# Fitting a nanobody to a YlxR domain-containing protein

The starting nanobody covered a mixed surface on its target, a YlxR domain-containing protein from Actinomycetota. Leucines on a helix formed a nonpolar patch with a nearby proline and isoleucine, while arginines, a histidine and a glutamate offered polar partners. All structures and outcomes here were computed rather than measured, and real binding may differ.

Target sequence: MNRAASSATSQAKSRRTCAGCGRKAPQGELIRFVAHEGALSPARKLPGRGVYTCRRLACFERAAARSAFSRVLRQTVRVDPALRRLYTDANG

Starting binder sequence: QLQLVESGGGLVQAGGSMRLSCAASGSIIDYLMGWHRQAPGKQRELVAAIFAGIIIFDDSVKGRFTISRDNTKNTVYLQMNSLKVEDTAVYYCARLDLAVPDSDYWGQGTQVTVSS

Here is the predicted structure of the unmutated complex.
């Protein structure tokens, strides 16, 4: 594998399931979160189990309302309401 | 296009402190902003990131580094305390796309050199 090919990120092409709506999509279409110090944290490069949503606010809200983040991450995480702001700027 | 300009790097003795600044040409309030570093011969690694009140640190800097932001100046800061020779690297400011790194905006980097 040459270094130029890895910069396109094979992770962005892997399919994952949205925790809000259940849609399977390439990772590049989804927002990734991990558990970090007990909190749901936006991160692409932190190690560990990820949980994903579509870029739609409704998917985030559904996942939060159904405790899907903690279930998928297999630990209790705090979900800061400020995370909704990530979805209002996803177009850019 | 968004531009990010780092400043504050230089030479410092081990155990010392240094503060890096990243000035953005546009609003950063609703974006994940991060500091990354790259030592010679190593891959770029996340140091710290901030979004609203959510702060993320790499384990190697936890307890020594603090990240903060001033939204009125569109500026992100990295306060580095108790510096070690291993912290020597070029430090980059970034506005990170949460899904695809190809959409990230990066600054030019600022050199931090920690002497023993």
């Amino acid at each position: 594998m040459n270094r130029a090919a890895s910069s396109a990120t094979s992770q962005a092409k892997s399919r994952r399931t949205c925790a809000g709506c259940g849609r399977k999509a390439p990772q590049g279409e989804l927002i990734r979160f991990v558990a970090h110090e007990g909190a749901l944290s936006p991160a692409r490069k932190l190690p560990g189990r990820g949980v994903y949503t579509c870029r739609r606010l409704a998917c985030f809200e559904r996942a939060a309302a159904r405790s899907a983040f903690s279930r998928v991450l297999r630990q209790t995480v705090r979900v800061d309401p400020a995370l909704r702001r990530l979805y209002t700027d996803a177009n850019g | 296009q968004l531009q990010l300009v780092e400043s504050g790097g230089g030479l410092v003795q081990a155990g010392g402190s240094m503060r890096l600044s990243c000035a953005a040409s546009g609003s950063i309030i609703d974006y994940l902003m991060g500091w990354h570093r790259q030592a010679p011969g190593k891959q770029r690694e996340l140091v710290a990131a901030i979004f609203a009140g959510i702060i993320i640190f790499d384990d190697s800097v936890k307890g020594r580094f603090t990240i903060s932001r001033d939204n009125t100046k569109n500026t992100v800061y990295l306060q580095m305390n108790s510096l070690k020779v291993e912290d020597t690297a070029v430090y980059y400011c970034a506005r990170l796309d949460l899904a695809v790194p190809d959409s990230d905006y990066w600054g030019q980097g600022t050199q931090v050199t920690v002497s023993s």

Numbering is sequential along each chain and follows no antibody scheme. In the binder's CDR1, I29 and D30 engaged target R85. In CDR2, F51 and I54 lay against the target helix, while I56 met target H36. CDR3 reached target R44, R55 and the nonpolar patch, and framework K62 paired with target E37. Each design was made from, and compared with, the best one so far, called the reference.

## 1. A99P

Owing to A99P, the complex was predicted to strengthen, and this design became the reference. The CDR3 proline rested against target R55 as alanine had, and neighbouring V100 gained a backbone hydrogen bond to target R44. Proline restricts the backbone and may have steadied this conformation of the loop.

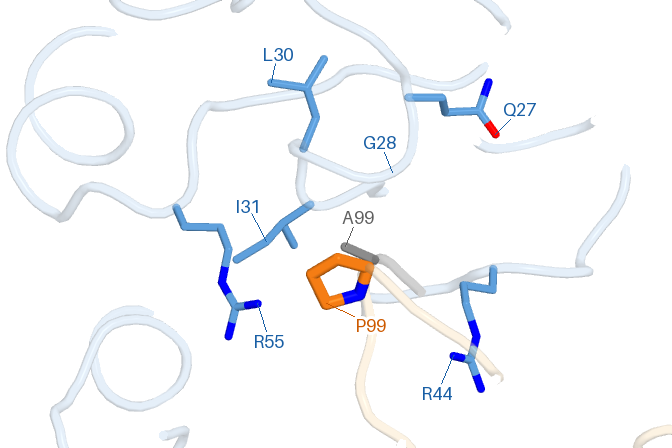
A99P is shown with the old side chain in gray, the new one in orange and target residues, including I31, R44 and R55, in blue. These views use one predicted model apiece and draw its polar contacts as dashes; the description keeps to bonds found in a majority of the models.

## 2. L98F

Computed against the reference, L98F was negative for binding and was dropped. The CDR3 leucine had nestled against target I31, P42 and L86, whereas phenylalanine met P42 and R44 in a shifted pose. Binder P99 picked up target I31, but V100 lost its backbone bond to target R44. In this version of the loop, the larger ring apparently could not take the leucine's place.

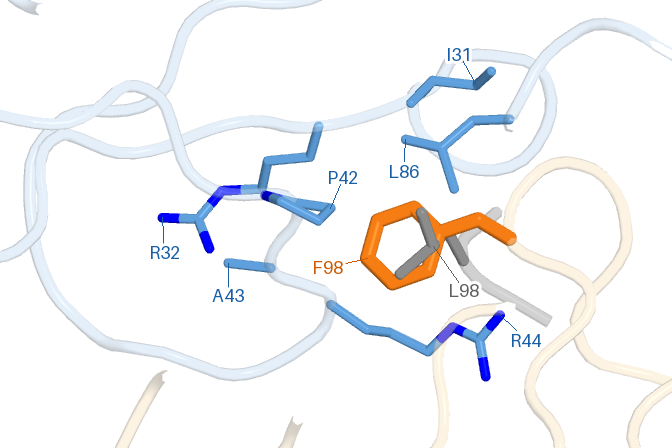
L98F is shown among target I31, P42, R44 and L86.

## 3. V100M+S103W

The V100M+S103W variant showed poorer predicted binding and was set aside. In CDR3, M100 only grazed target R44 and R55, without valine's backbone bond, and position 103 found no lasting partner before or after. Binder D97 also lost its backbone bond to target R44, and L98 left target I31. The added bulk may have disturbed the loop.

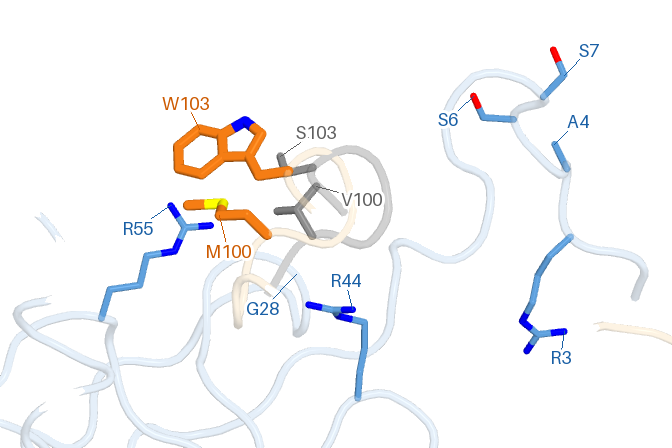
V100M+S103W is shown with target residues including G28, R44 and R55.

## 4. D30E+I56L

With D30E+I56L, the modelled complex weakened greatly, so the reference stood. In CDR1, D30 had formed a salt bridge with target R85, but the longer E30 merely brushed R85 and T88, and binder I29 lost its backbone bond to R85. In CDR2, L56 kept target H36, S41 and L46 and added A43. The losses suggest that charge could not make up for altered reach, although neither edit was tested alone.

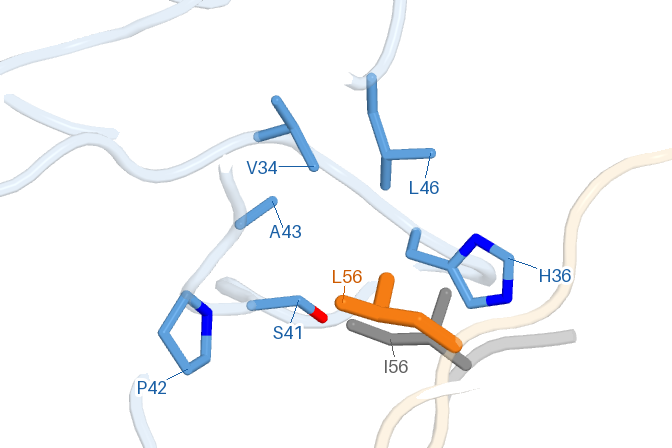
I56L is shown beside target H36, S41, A43 and L46.

## 5. L96E+L98F+P99A

The computed outcome of L96E+L98F+P99A was positive for binding, and all three CDR3 edits were carried forward. Where L96 had hardly reached target R44, E96 formed a salt bridge. In a shifted pose, F98 kept the leucine's contacts with target I31, P42 and L86, added R44 and made a backbone hydrogen bond to R55. The restored A99 touched the target only lightly, binder P101 moved from target R44 to R55, and V100 lost its backbone bond.

Phenylalanine had hurt in design 2, so its surroundings mattered. The new charge pair, a backbone freed from proline, or both may have let it settle.

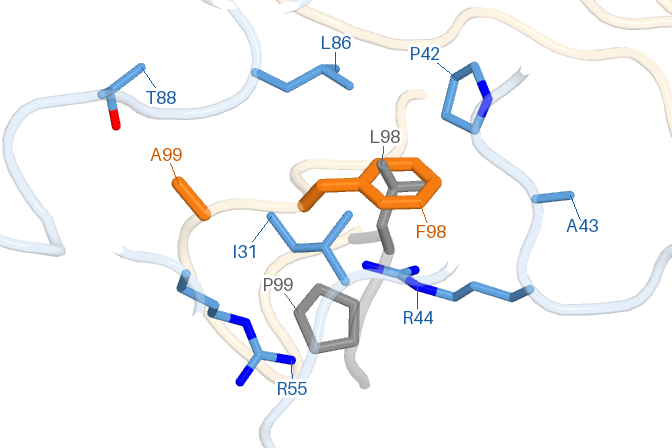
L98F+P99A is shown with target I31, P42, R44, R55 and L86.

## 6. I56A+V100K

The I56A+V100K variant showed better predicted binding and became the reference. In CDR2, A56 retained target H36 but gave up S41 and L46. In CDR3, K100 skimmed target R55 as valine had.

Elsewhere, binder F57 gained a backbone hydrogen bond to target H36, binder L32 met target P42, and framework L46 met target K45. In exchange, binder D30 lost its packing against target R85, I54 its contact with target S41, and D97 its backbone bond to target R44. A smaller residue at 56 may have let the neighbouring backbone approach, but the credit belongs to the pair.

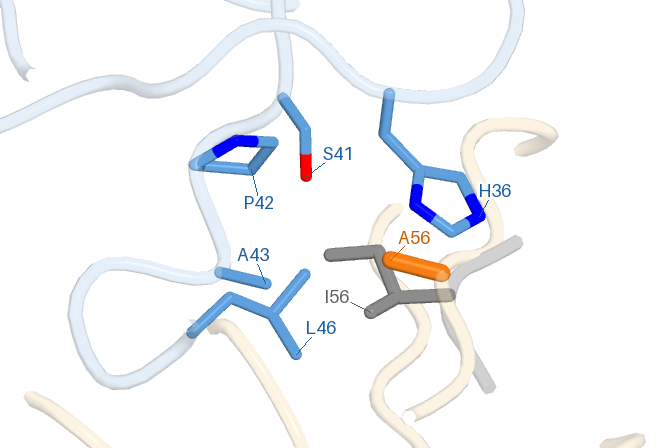
I56A is shown beside target H36, S41 and L46.

## 7. Y31W+L32Y+E96Y

Owing to Y31W+L32Y+E96Y, the complex was expected to weaken sharply, and the edits were discarded. In CDR1, position 31 still had no stable partner, while Y32 stayed on target P42 and hydrogen-bonded to its backbone. In CDR3, Y96 lay against target R44 without a salt bridge, and F98 lost target L86. Those losses probably outweighed the gains, which included D97's restored backbone bond to target R44.

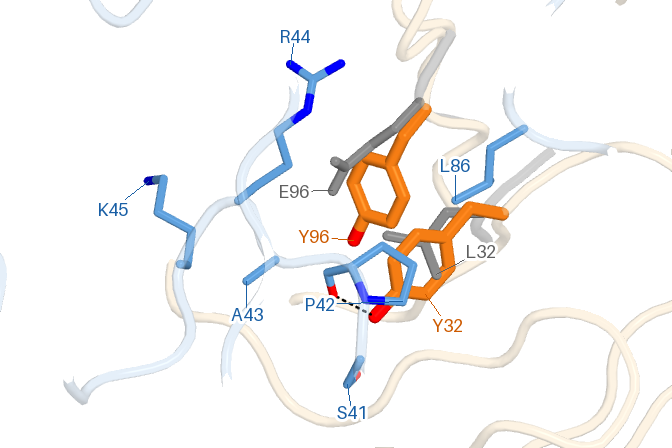
L32Y+E96Y is shown with target P42, R44 and L86.

## 8. D30N

Computed against the reference, D30N was about flat for binding, so D30 stayed. Its salt bridge from CDR1 to target R85 became a hydrogen bond. Asparagine has nearly the shape of aspartate without the charge, which suggests that a well-placed polar group was enough here.

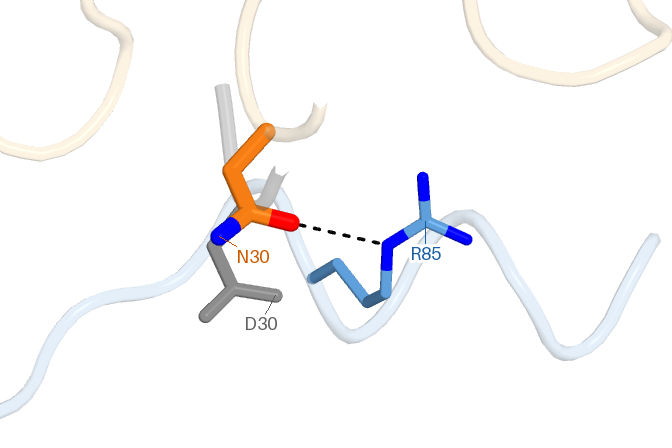
D30N is shown next to target R85.

## 9. L32W+F51L+F98V

The L32W+F51L+F98V variant showed far poorer modelled binding and was not kept. W32 remained on target P42. In CDR2, F51 had spanned target A82, L83, R85 and L86, but leucine reached only L86. In CDR3, V98 held just target P42 and L86, while A99 took over the contact with target I31 and the backbone bond to R55. Removing both phenyl rings probably left the nonpolar patch poorly covered.

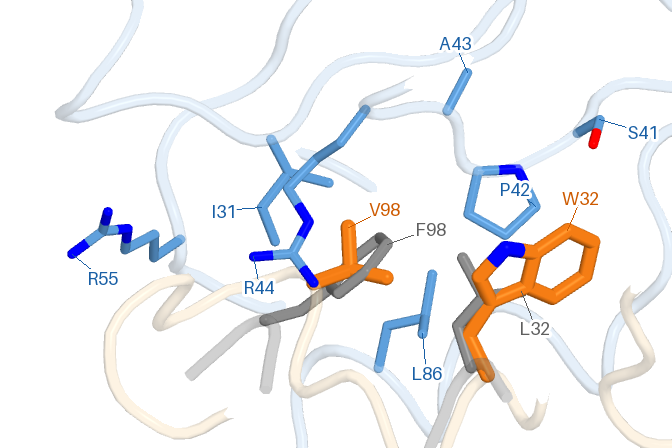
L32W+F98V is shown among target I31, P42, R55 and L86.

## 10. L32E+F51Y+A52L

With L32E+F51Y+A52L, the predicted complex became much weaker, and the reference stood. The pose shifted, with E32 leaving target P42 to hydrogen-bond to the backbone of R44 and K45. In CDR2, Y51 traded the target helix for P42, and L52 lost alanine's faint helix contacts. Binder I29 and D30 both released target R85. New contacts along the target loop apparently could not replace the hold on the helix.

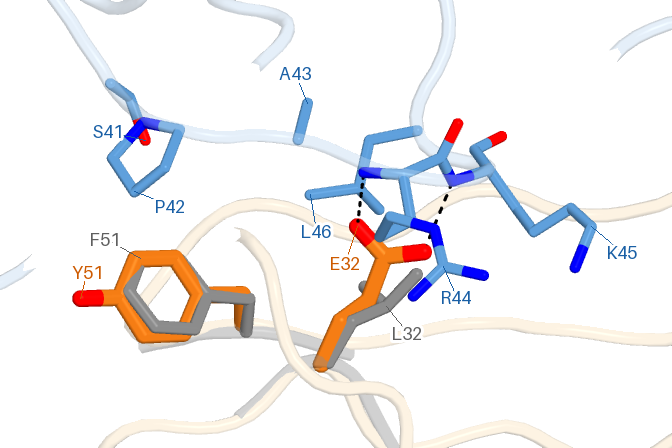
L32E+F51Y is shown near target P42, R44, K45 and L46, with the old binder laid onto the new pose.

## 11. I29V

The computed effect of I29V on binding was roughly neutral, and isoleucine was retained. Both residues hydrogen-bonded to target R85 through the CDR1 backbone, an interaction that a slightly shorter side chain need not disturb.

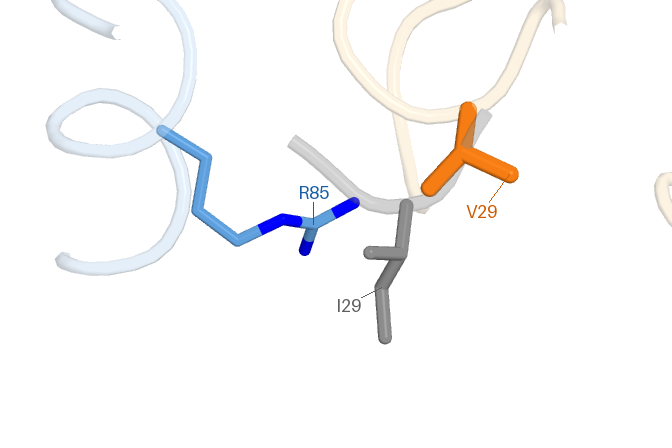
I29V is shown next to target R85.

## 12. Y31T+L32V+F98L

The Y31T+L32V+F98L variant showed essentially unchanged predicted binding and did not replace the reference. T31, like tyrosine, made no lasting contact, and V32 still met target P42. L98 lost that proline but kept target I31, R44 and L86 and the backbone bond to R55. In this setting, position 98 seemed to need a sizeable nonpolar side chain, though not necessarily a ring.

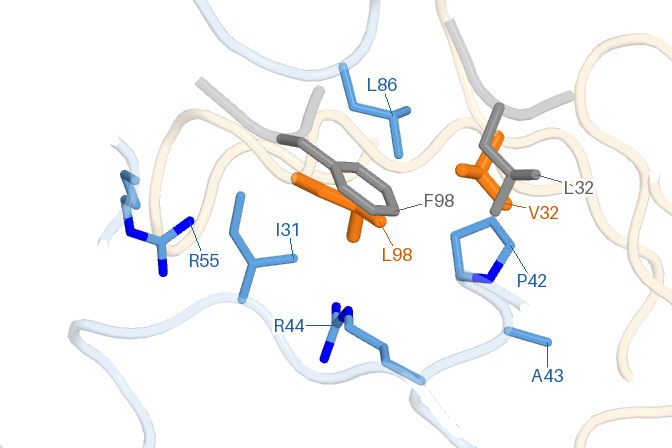
L32V+F98L is shown with target I31, P42, R44, R55 and L86.

## 13. A56G+E96R

Owing to A56G+E96R, the complex was predicted to weaken severely, and the design was dropped. No reliable pose emerged, so there were no new contacts to interpret. On chemical grounds, R96 could repel target R44, the glutamate's former partner, while G56 lacked the methyl group that alanine had offered target H36.

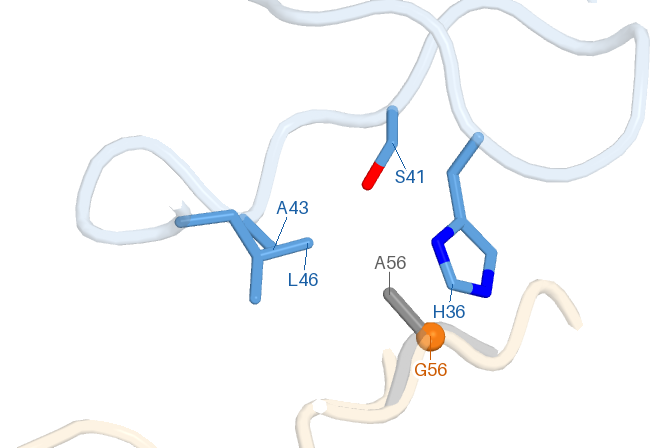
A56G is shown near target H36, S41 and L46, with the variant laid onto the earlier design's pose.

## 14. L32N+F98P

Computed against the reference, L32N+F98P was negative for binding and was not adopted. Polar N32 only brushed target P42 and A43, and P98 kept just target L86 of the ring's partners. Binder F51 gained target P42, I54 regained target S41, and A99 supplied the backbone bond to target R55. These adjustments seemingly fell short of replacing the lost nonpolar packing.

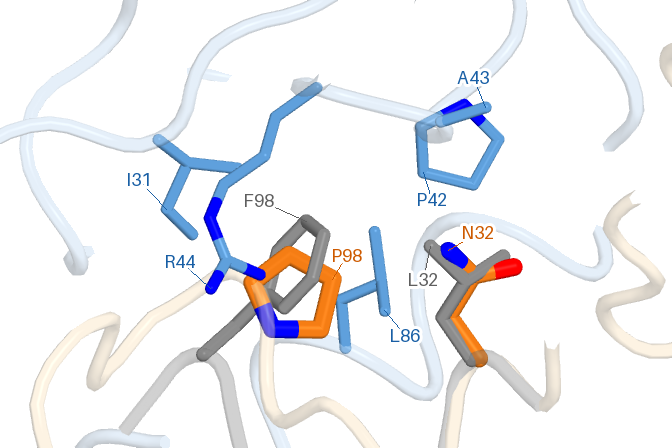
L32N+F98P is shown near target I31, P42, R44 and L86, with the old binder laid onto the new pose.

## 15. A49V+I54L+D97Y

The A49V+I54L+D97Y variant showed much poorer computed binding and was rejected. In CDR2, position 49 remained marginal, and L54 added target P42 to D80 and L83. In CDR3, Y97 reached target N91 and the backbone of T88, where aspartate had lacked a steady partner.

Despite further new contacts elsewhere, binder I29 and F57 lost their backbone bonds to target R85 and H36, respectively, and K62 lost its salt bridge with target E37. Local gains may thus have come at the expense of polar anchors across the interface.

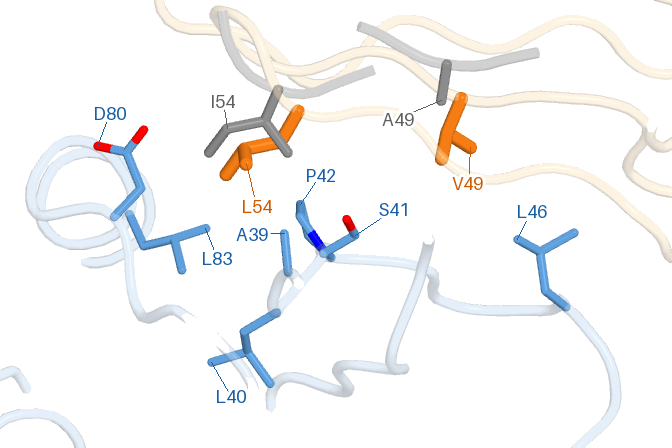
A49V+I54L is shown with target P42, L46, D80 and L83.

## 16. D30I+L32N

With D30I+L32N, the modelled complex weakened greatly, leaving the reference in place. I30 lay against target D89 instead of bridging to R85, and N32 scarcely reached target P42. Added packing by binder F51, I54 and E96 did not compensate. Unlike asparagine in design 8, isoleucine's side chain could not hydrogen-bond to the arginine, a plausible cost alongside that of L32N.

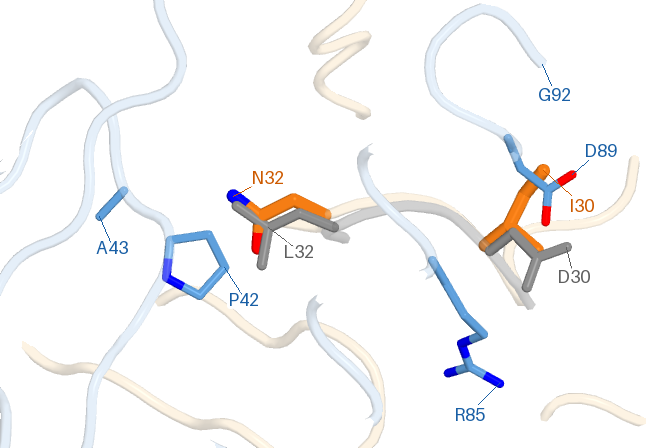
D30I+L32N is shown with target P42, R85 and D89.

## 17. F51Q+F57Y+K100L

The computed outcome of F51Q+F57Y+K100L was strongly negative for binding, and the edits were discarded. The binder could not be placed with confidence, so any explanation is tentative. In the reference, F57 had bonded to target H36 through its backbone and K100 had only skimmed target R55. That makes polar Q51, replacing the ring that covered the target helix, the likeliest cause.

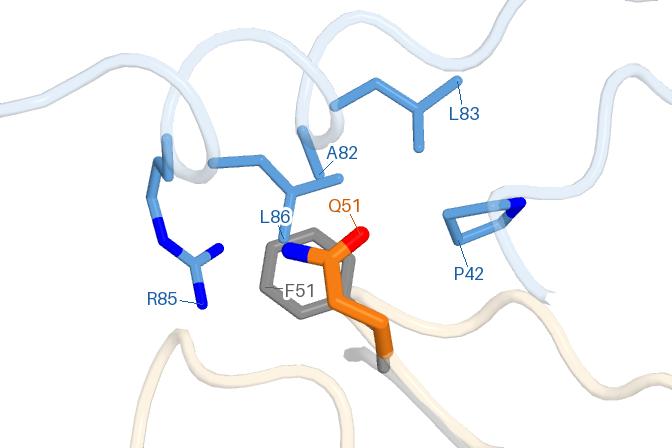
F51Q is shown near target A82, L83, R85 and L86, with the variant laid onto the earlier design's pose.

## What this target wants from a binder

Design 6 was the best overall. It differed from the start by I56A+L96E+L98F+V100K and was predicted to bind far better, with a confidently modelled interface.

Final binder sequence: QLQLVESGGGLVQAGGSMRLSCAASGSIIDYLMGWHRQAPGKQRELVAAIFAGIIAFDDSVKGRFTISRDNTKNTVYLQMNSLKVEDTAVYYCAREDFAKPDSDYWGQGTQVTVSS

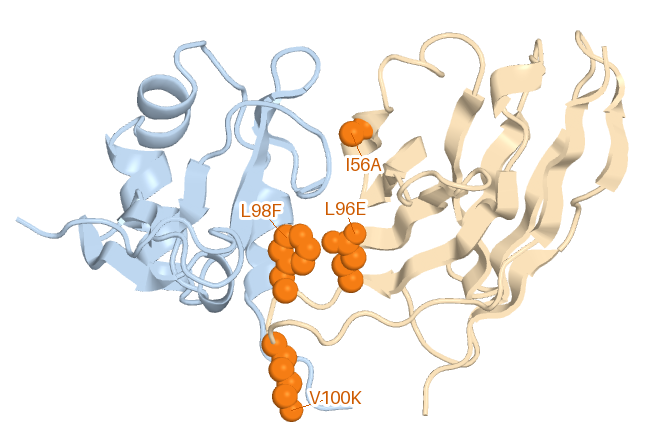
The whole final complex is shown with the target in pale blue, the binder in pale orange and the side chains that differ from the start as orange spheres.

The predictions favored a nonpolar centre, with binder F51 and I54 on the target helix around L83, leucine or valine at 32 against target P42, and phenylalanine or leucine at 98 between target I31 and L86. Alanine suited position 56, alongside the backbone bond from F57 to target H36.

Around that centre, they favored complementary polar partners: binder E96 and D104 for target R44, aspartate or asparagine at 30 for target R85, and K62 for target E37. Position 29 worked through its backbone and accepted isoleucine or valine.

They disfavored designs that replaced F51, removed the acid at 96, put valine or proline at 98, placed polar or aromatic residues at 32, or made 30 longer or nonpolar. These warnings came from combined edits, so each is provisional. Overall, the predictions favored keeping the nonpolar patch covered and target R44 and R85 paired over adding contacts at their expense.